# Mutational analysis of a nanobody designed against a DUF3237 protein

The target is a DUF3237 domain-containing protein from Oscillospiraceae.

Target sequence: MKELLLTIDVVCSQGLSVKGGETEVVMVPFTGRAFGEHFSGRIIGPGVDTQKFGLKSGEGTLSARYMLQGTDSEGCPCRIFIENSIHDEAGWHPMLVTDSKVLAEWEHLPLTASVDGTESGVVVRIYSDKEEGK

Starting nanobody sequence, numbered sequentially along the chain: EVQLVESGGGTVQPGGSLRLSCEVSGTNFTILFLGWDRQAPGKQRELVATINNAGYTRYADSVKGRFAISRDKDKNTVYLEMNNLKPEDTAVYYCDVTYYDDDLYEIVESWGQGTQVTVSS

Structure prediction before any mutation:
Amino acid sequence: MKELLLTIDVVCSQGLSVKGGETEVVMVPFTGRAFGEHFSGRIIGPGVDTQKFGLKSGEGTLSARYMLQGTDSEGCPCRIFIENSIHDEAGWHPMLVTDSKVLAEWEHLPLTASVDGTESGVVVRIYSDKEEGK
Amino acid sequence: EVQLVESGGGTVQPGGSLRLSCEVSGTNFTILFLGWDRQAPGKQRELVATINNAGYTRYADSVKGRFAISRDKDKNTVYLEMNNLKPEDTAVYYCDVTYYDDDLYEIVESWGQGTQVTVSS
């Protein structure tokens, strides 16, 4: 069963790129606002999506890293670090670290994400993906 | 750099309505998010409503259905229509902006000085 933990409205700004002899790197800075039943906040920092592409192979990796600053459901200020990576067709499996007591169990949940394009960036939804009967 | 001018706060009875506005001015910037935060006495500042540069809106659960955020694209002004106000909505409301600064090549956040909303019971 999936439970929606966070909805993050992400807006990307102008990216920076360099093409070397064998690899192209693109760094896309972004900001955002996060909402959920147990947390709301904003991306501080900003976040960065680092994309690396092999020029001959065409294979690439994407890794978005960002820090949320906000308030948990008990009204306490907290931070949530999120890293969301994709290398191939395996899909999005974010990892997260938080200093919130209320949200501490999130560090140990099996997480998945959906990433849906918008005119200005993406909407990221992070889910816990608990398996039935186990 | 941008400047924020808020208006529209005040005192109302429960069930009443208020409209906050915030004008964002300056040069060489691109707005990414506009929004409203609030801070009640003894509590942390919380995100109330936000609208991004494509017009997508989000709301805290506590205000969903009662508050509406909107934007005047021609004047870089953001509004918060607050309806069916409750005593727990009493707080200082802050306009916030997140923008790309074309001179600094960075994303910047700014907040206004706040406007008081009081719902007396």

All structures here are computed rather than measured, so every effect on binding is a prediction.

## 1. F33Y, T50R, A54L and T98S

The candidate carrying F33Y, T50R, A54L and T98S is predicted to bind far worse than the starting design, which remains the incumbent. In that design, binder F33 in CDR1 lies across target D9, V11, T31, G32 and R33. Binder T50 meets target R33 and F35, binder T98 hydrogen-bonds to the same arginine, and binder A54 only grazes a target loop.

The model cannot place the candidate reliably, so its new contacts are unknown. An arginine at position 50 might repel target R33, but no single mutation can be blamed.

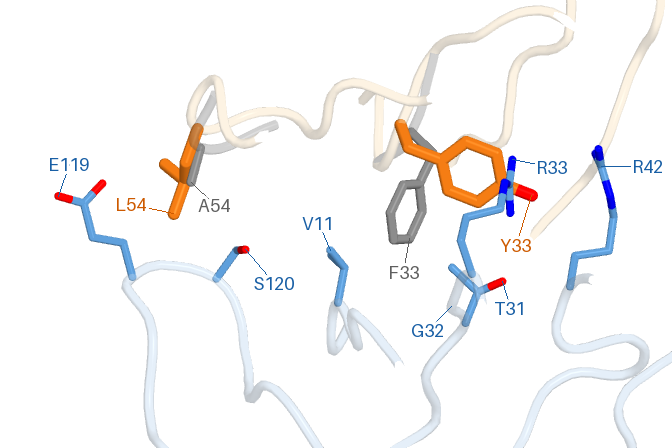
F33Y and A54L are laid onto the incumbent's pose near target V11, T31, R33, E119 and S120, with old side chains in gray, new ones in orange and target residues in blue. Throughout, dashed lines are the polar contacts of just the one model drawn; the discussion ignores those that don't recur across predictions.

## 2. F33S, N53D, T98N and I107L

With F33S, N53D, T98N and I107L, computed binding goes down sharply, and the incumbent stays. No dependable complex emerges. Serine is probably too small to cover the strand surface beneath binder F33. The mutations also alter binder N53 and T98, which hydrogen-bond to target S120 and R33 respectively, and binder I107, which rests against target F30 and nearby residues. Their effects cannot be separated.

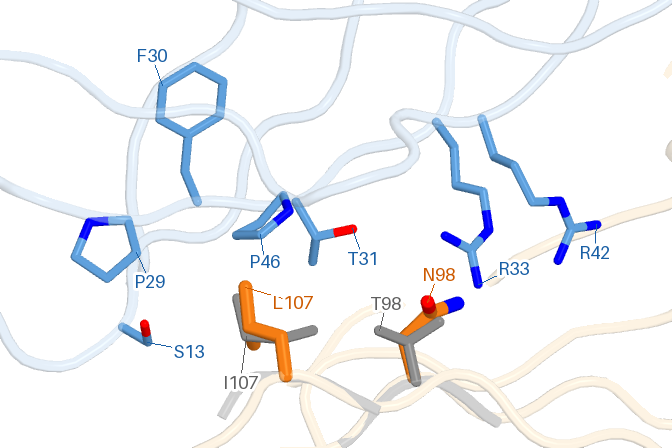
I107L and T98N are overlaid on the incumbent's pose beside target F30, T31, R33 and P46.

## 3. R58K, D96Y, T98V and Y100R

Combining R58K, D96Y, T98V and Y100R gives a candidate that is far less likely to bind, by the model, and is not kept. Its placement on the target is uncertain. In the incumbent, binder D96 forms salt bridges with target R33 and R42, which tyrosine cannot do, and valine lacks the hydrogen-bonding hydroxyl of binder T98. Losing these polar partners is a plausible cause, although the other mutations may contribute.

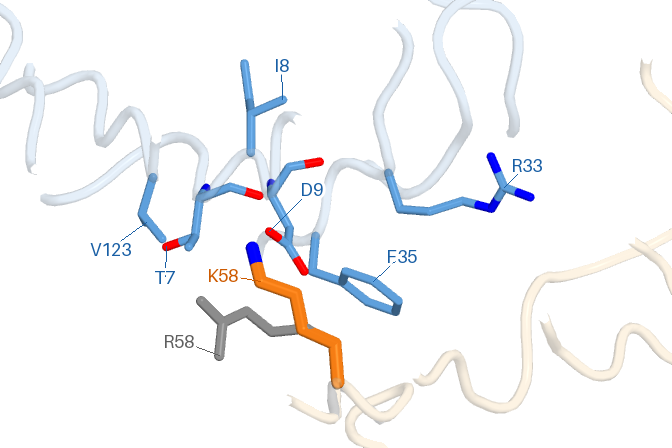
R58K is superimposed on the incumbent's pose near target T7, D9, R33 and F35.

## 4. F33Y

F33Y alone comes out behind in the prediction, so phenylalanine is retained. The tyrosine covers the same target residues and adds a hydrogen bond to the backbone of target D9. Elsewhere, the hydrogen bond to target S120 passes from binder N53 to N52, and binder E109 gains a salt bridge with target R33. These contacts do not explain the decline. One possibility is that burying the hydroxyl costs more than its new bond returns.

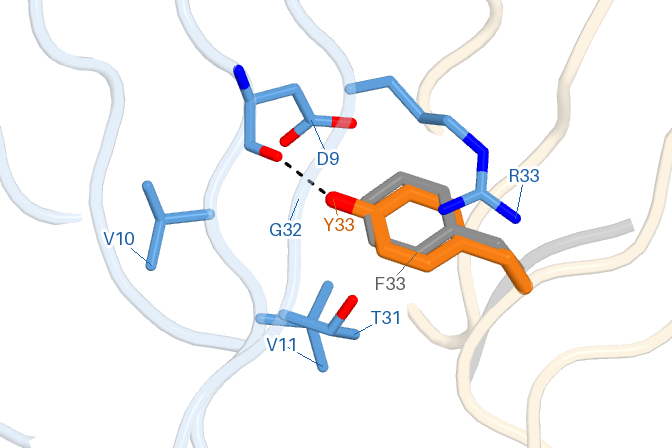
F33Y is shown with target D9, V11, T31, G32 and R33.

## 5. R58M

The R58M candidate is predicted to bind better and becomes the incumbent. Binder R58, in CDR2, touches target F35 but sits near the like charge of target R125. Methionine keeps the F35 contact and also lies against target D9 and R33. Binder Y56 shifts from target T118 to D9, and binder E109 pairs with target R42. The gain probably reflects relief of repulsion together with the closer fit of a flexible, nonpolar side chain.

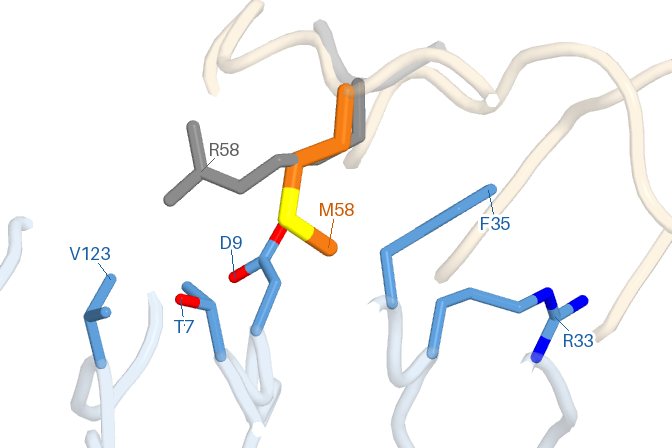
R58M appears among target T7, D9, R33, F35 and V123.

## 6. I107V

I107V leaves computed binding about the same and is not carried forward. The CDR3 isoleucine rests against target P29, F30, T31 and P46, whereas the shorter valine makes no lasting contact. Binder T50 gains a hydrogen bond to target R33, while binder T98 draws away from target T31. Either the patch under position 107 contributes little or the new bond offsets its loss.

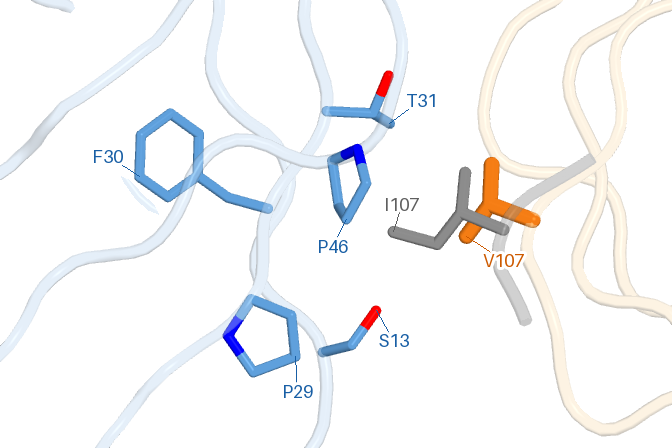
I107V is drawn beside target S13, P29, F30, T31 and P46.

## 7. T50E

After T50E, the design is predicted to bind far worse, and threonine stays. Glutamate keeps the contacts with target R33 and F35 but also reaches target D9, bringing negative charges together. Binder L32 and T98 both lose their close fit to target T31. An acid might seem suited to a site beside an arginine, but repulsion from the aspartate and the cost of burying a charge probably dominate.

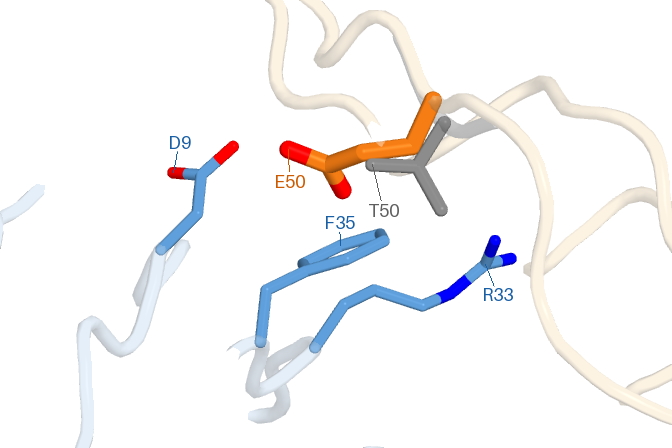
T50E is shown with target D9, R33 and F35.

## 8. Y56R

Y56R comes out ahead in the prediction and joins R58M in the incumbent. The CDR2 tyrosine leans on target D9, and arginine keeps that contact while extending to target V123. The salt bridge between binder E109 and target R42 is lost. Longer reach and a positive charge near the aspartate may both help, although the model shows no salt bridge from R56.

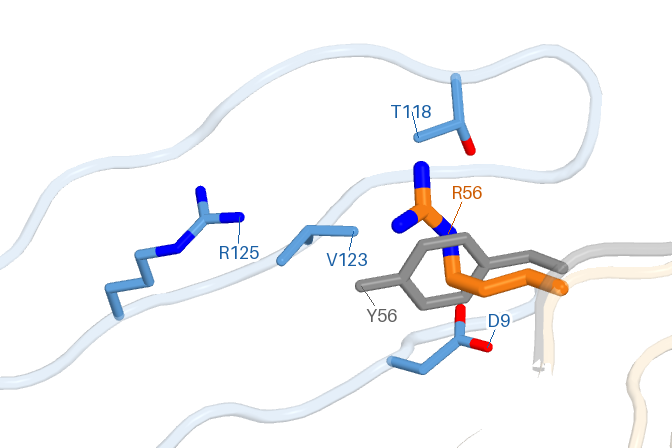
Y56R appears beside target D9, T118, V123 and R125.

## 9. N52K, R56D, T98Q and Y100L

Together, N52K, R56D, T98Q and Y100L send computed binding far down, and none is adopted from this candidate. Binder K52 trades a hydrogen bond with target D9 for a salt bridge, but binder D56 puts a like charge beside that same aspartate. Binder Q98 hydrogen-bonds to target T31, R33 and the I43 backbone, while binder L100 gives up target S13. The bond from binder N53 to target S120 also disappears.

Repulsion at target D9, or crowding by the longer side chains, may outweigh the added polar contacts.

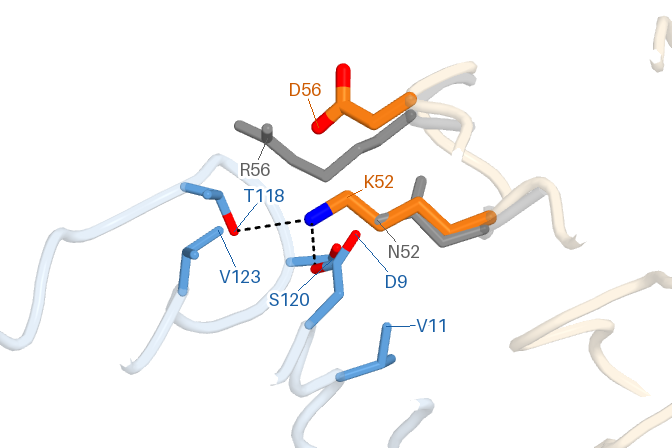
N52K and R56D are drawn with target D9, V11, T118, S120 and V123.

## 10. I107L

The I107L candidate finishes level with the incumbent in the prediction, so isoleucine remains. Leucine holds on to target P46 but loses P29, F30 and T31, and a backbone hydrogen bond appears between binder R45 and target T71. Taken with I107V, this suggests that the exact shape of the aliphatic side chain matters little here.

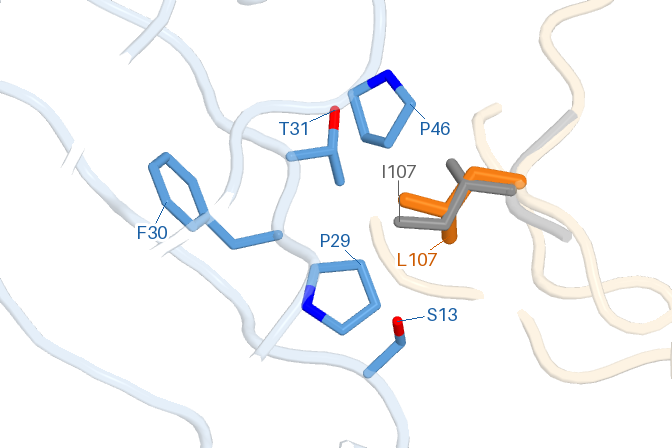
I107L is shown near target S13, P29, F30, T31 and P46.

## 11. T30S, Y59S, Y100L and E109D

With T30S, Y59S, Y100L and E109D, the design is more likely to bind, by the model, and all four mutations enter the incumbent. Binder position 30 makes no lasting contact in either form, and position 59 only brushes target F35. Binder L100 loses the tyrosine's contact with target S13, while binder D109, like the glutamate before it, skims target R42 and I43.

The backbone hydrogen bond between binder R45 and target T71 is gained, but it also appears in candidate 10 without benefit. The contacts thus leave the improvement unexplained, and no individual mutation can be credited.

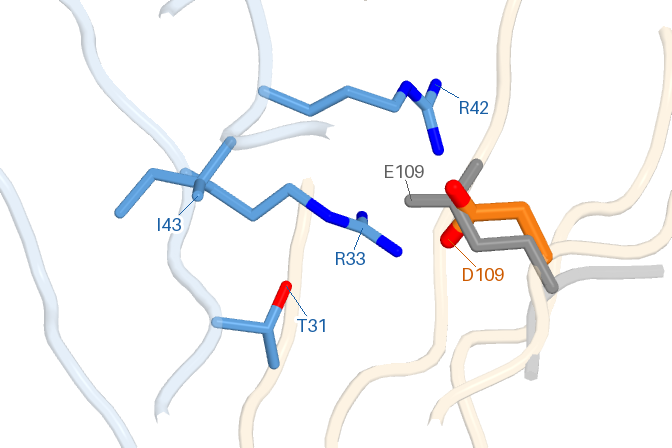
E109D appears with target T31, R33, R42 and I43.

## 12. L32I

Predicted binding is essentially unchanged by L32I, and the incumbent stands. Both isomers sit against target V11 and T31. A backbone hydrogen bond forms between binder L47 and target S40, while binder N52, N53 and T98 lose contacts with target V11, S120 and T31, respectively. These shifts may roughly cancel.

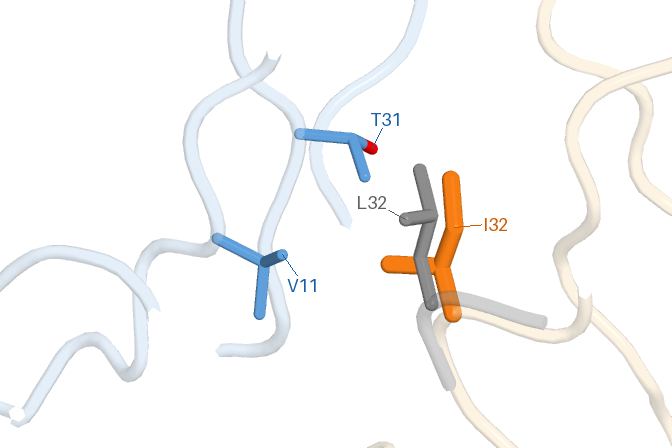
L32I is drawn against target V11 and T31.

## 13. S59T

S59T makes no appreciable difference to the prediction and is not retained. Serine and threonine each make only glancing contact with target F35, and no other contact changes. The added methyl group apparently finds little to engage at this edge of the interface.

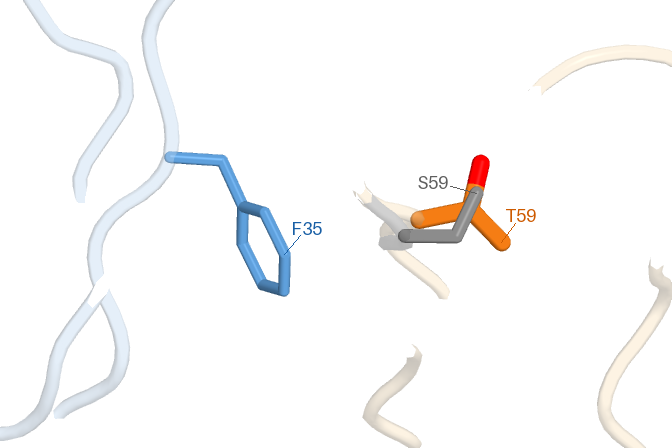
S59T is shown beside target F35.

## 14. N52S, R56N, D96L and Y105I

The candidate with N52S, R56N, D96L and Y105I is predicted to bind worse and does not replace the incumbent. Binder S52 loses the hydrogen bond to target D9, and binder N56 scarcely reaches target D9 or V123. Binder L96 cannot form salt bridges with target R33 and R42, and binder I105 lacks the tyrosine's hydrogen bond to target Q14. Target R42 also exchanges binder D37 for D109 as a partner. The thinner polar network probably accounts for the decline, though each mutation's share is unknown.

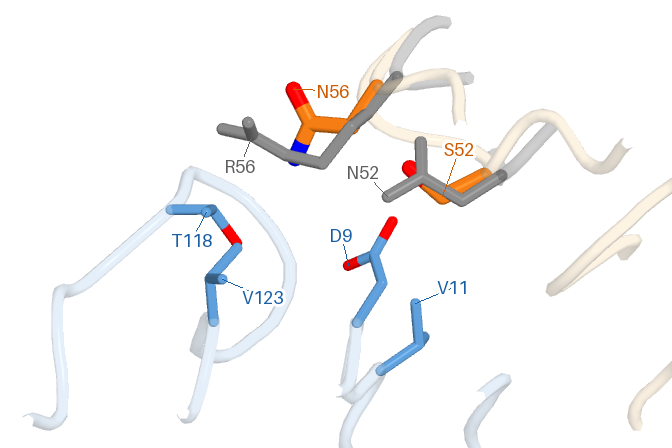
R56N and N52S appear with target D9, V11, T118 and V123.

## 15. T98F

T98F comes out far behind in the prediction, and threonine is kept. Binder T98 touches target T31 and hydrogen-bonds to target R33. Phenylalanine presses against both and against target R42, but cannot make that bond. Binder M58 also loses contact with target R33, and the bond between binder R45 and target T71 disappears. The bulky ring likely disturbs the target arginines while depriving R33 of a polar partner.

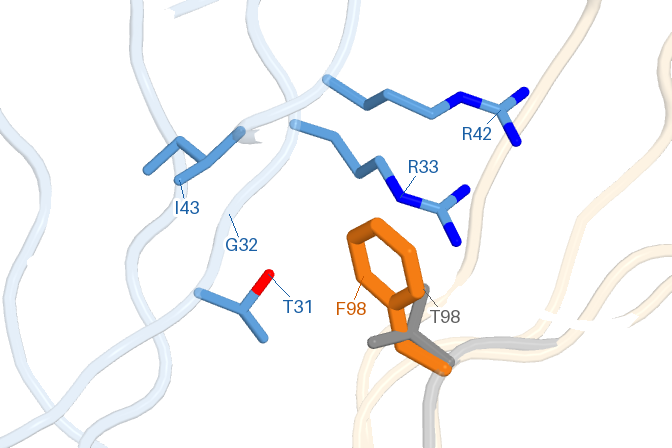
T98F is drawn among target T31, G32, R33, R42 and I43.

## 16. L34N, T50P, R56N and I107V

Computed binding holds about steady with L34N, T50P, R56N and I107V, leaving the incumbent in place. Binder P50 preserves the contacts with target R33 and F35, which suggests that a compact, uncharged residue is tolerated there. Binder N34 loses a marginal contact with target R33, and binder V107 keeps target P46 but not T31. Binder N56 only grazes target D9 and T118, so the arginine's advantage is either modest or offset by the other mutations.

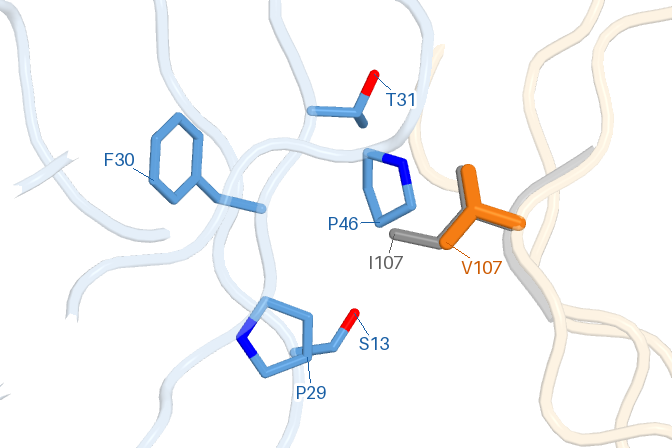
I107V is shown with target S13, P29, F30, T31 and P46.

## 17. Y105R

The Y105R candidate is about as likely to bind as the incumbent, by the model, and is not adopted. The CDR3 tyrosine hydrogen-bonds to target Q14, a loop residue that arginine hardly reaches. That bond therefore seems to contribute little.

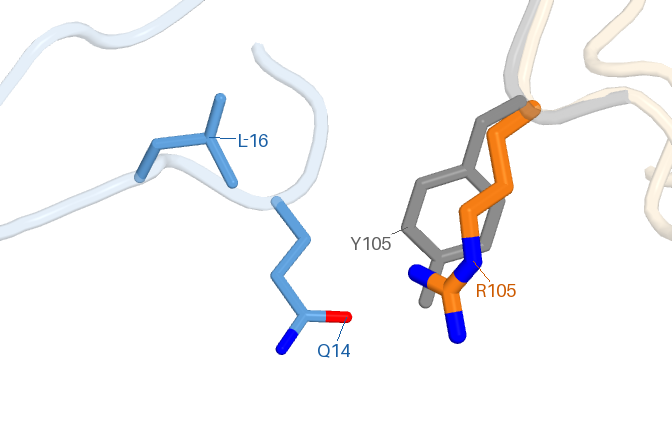
Y105R appears near target Q14 and L16.

## Final design

The best design is candidate 11, which carries T30S, Y56R, R58M, Y59S, Y100L and E109D. It is predicted to bind far better than the starting nanobody, and its interface is modelled with confidence.

Final sequence: EVQLVESGGGTVQPGGSLRLSCEVSGTNFSILFLGWDRQAPGKQRELVATINNAGRTMSADSVKGRFAISRDKDKNTVYLEMNNLKPEDTAVYYCDVTYLDDDLYEIVDSWGQGTQVTVSS

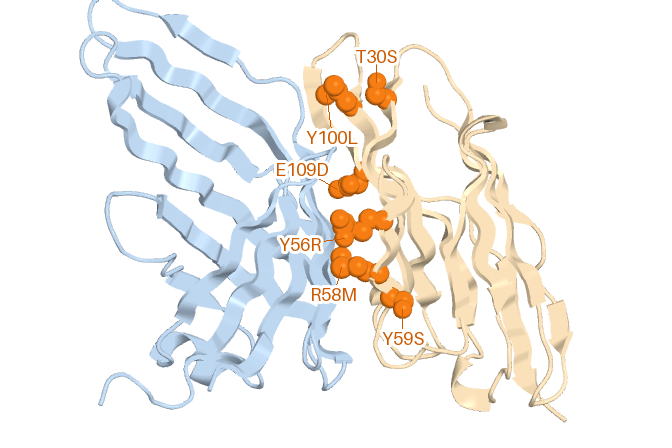
The final complex shows the target in pale blue and the binder in pale orange, with side chains that differ from the start as orange spheres.

## What the target wants from a binder

The predictions favor a binder that covers the strand surface around target V11, T31 and F35 while complementing the charges of target D9, R33 and R42. Binder F33 and an aliphatic residue at position 32 cover target V11 and T31. Acidic binder D37 and D96 engage the target arginines, assisted by the small hydroxyl side chain of binder T98 and by framework L47 and W111. Several of these roles rest on modelled contacts rather than isolated mutations.

In CDR2, the favored pattern is a compact, neutral residue at position 50, a hydrogen-bond partner for target D9 at 52, arginine over tyrosine at 56 and methionine over arginine at 58. Binder positions 59, 105 and 107 appear tolerant, and T30S, Y59S, Y100L and E109D are supported only as a set.

The predictions argue against acidic side chains near target D9, a positive charge near target R125, a hydroxyl on the ring of binder F33 and a bulky aromatic residue at binder position 98.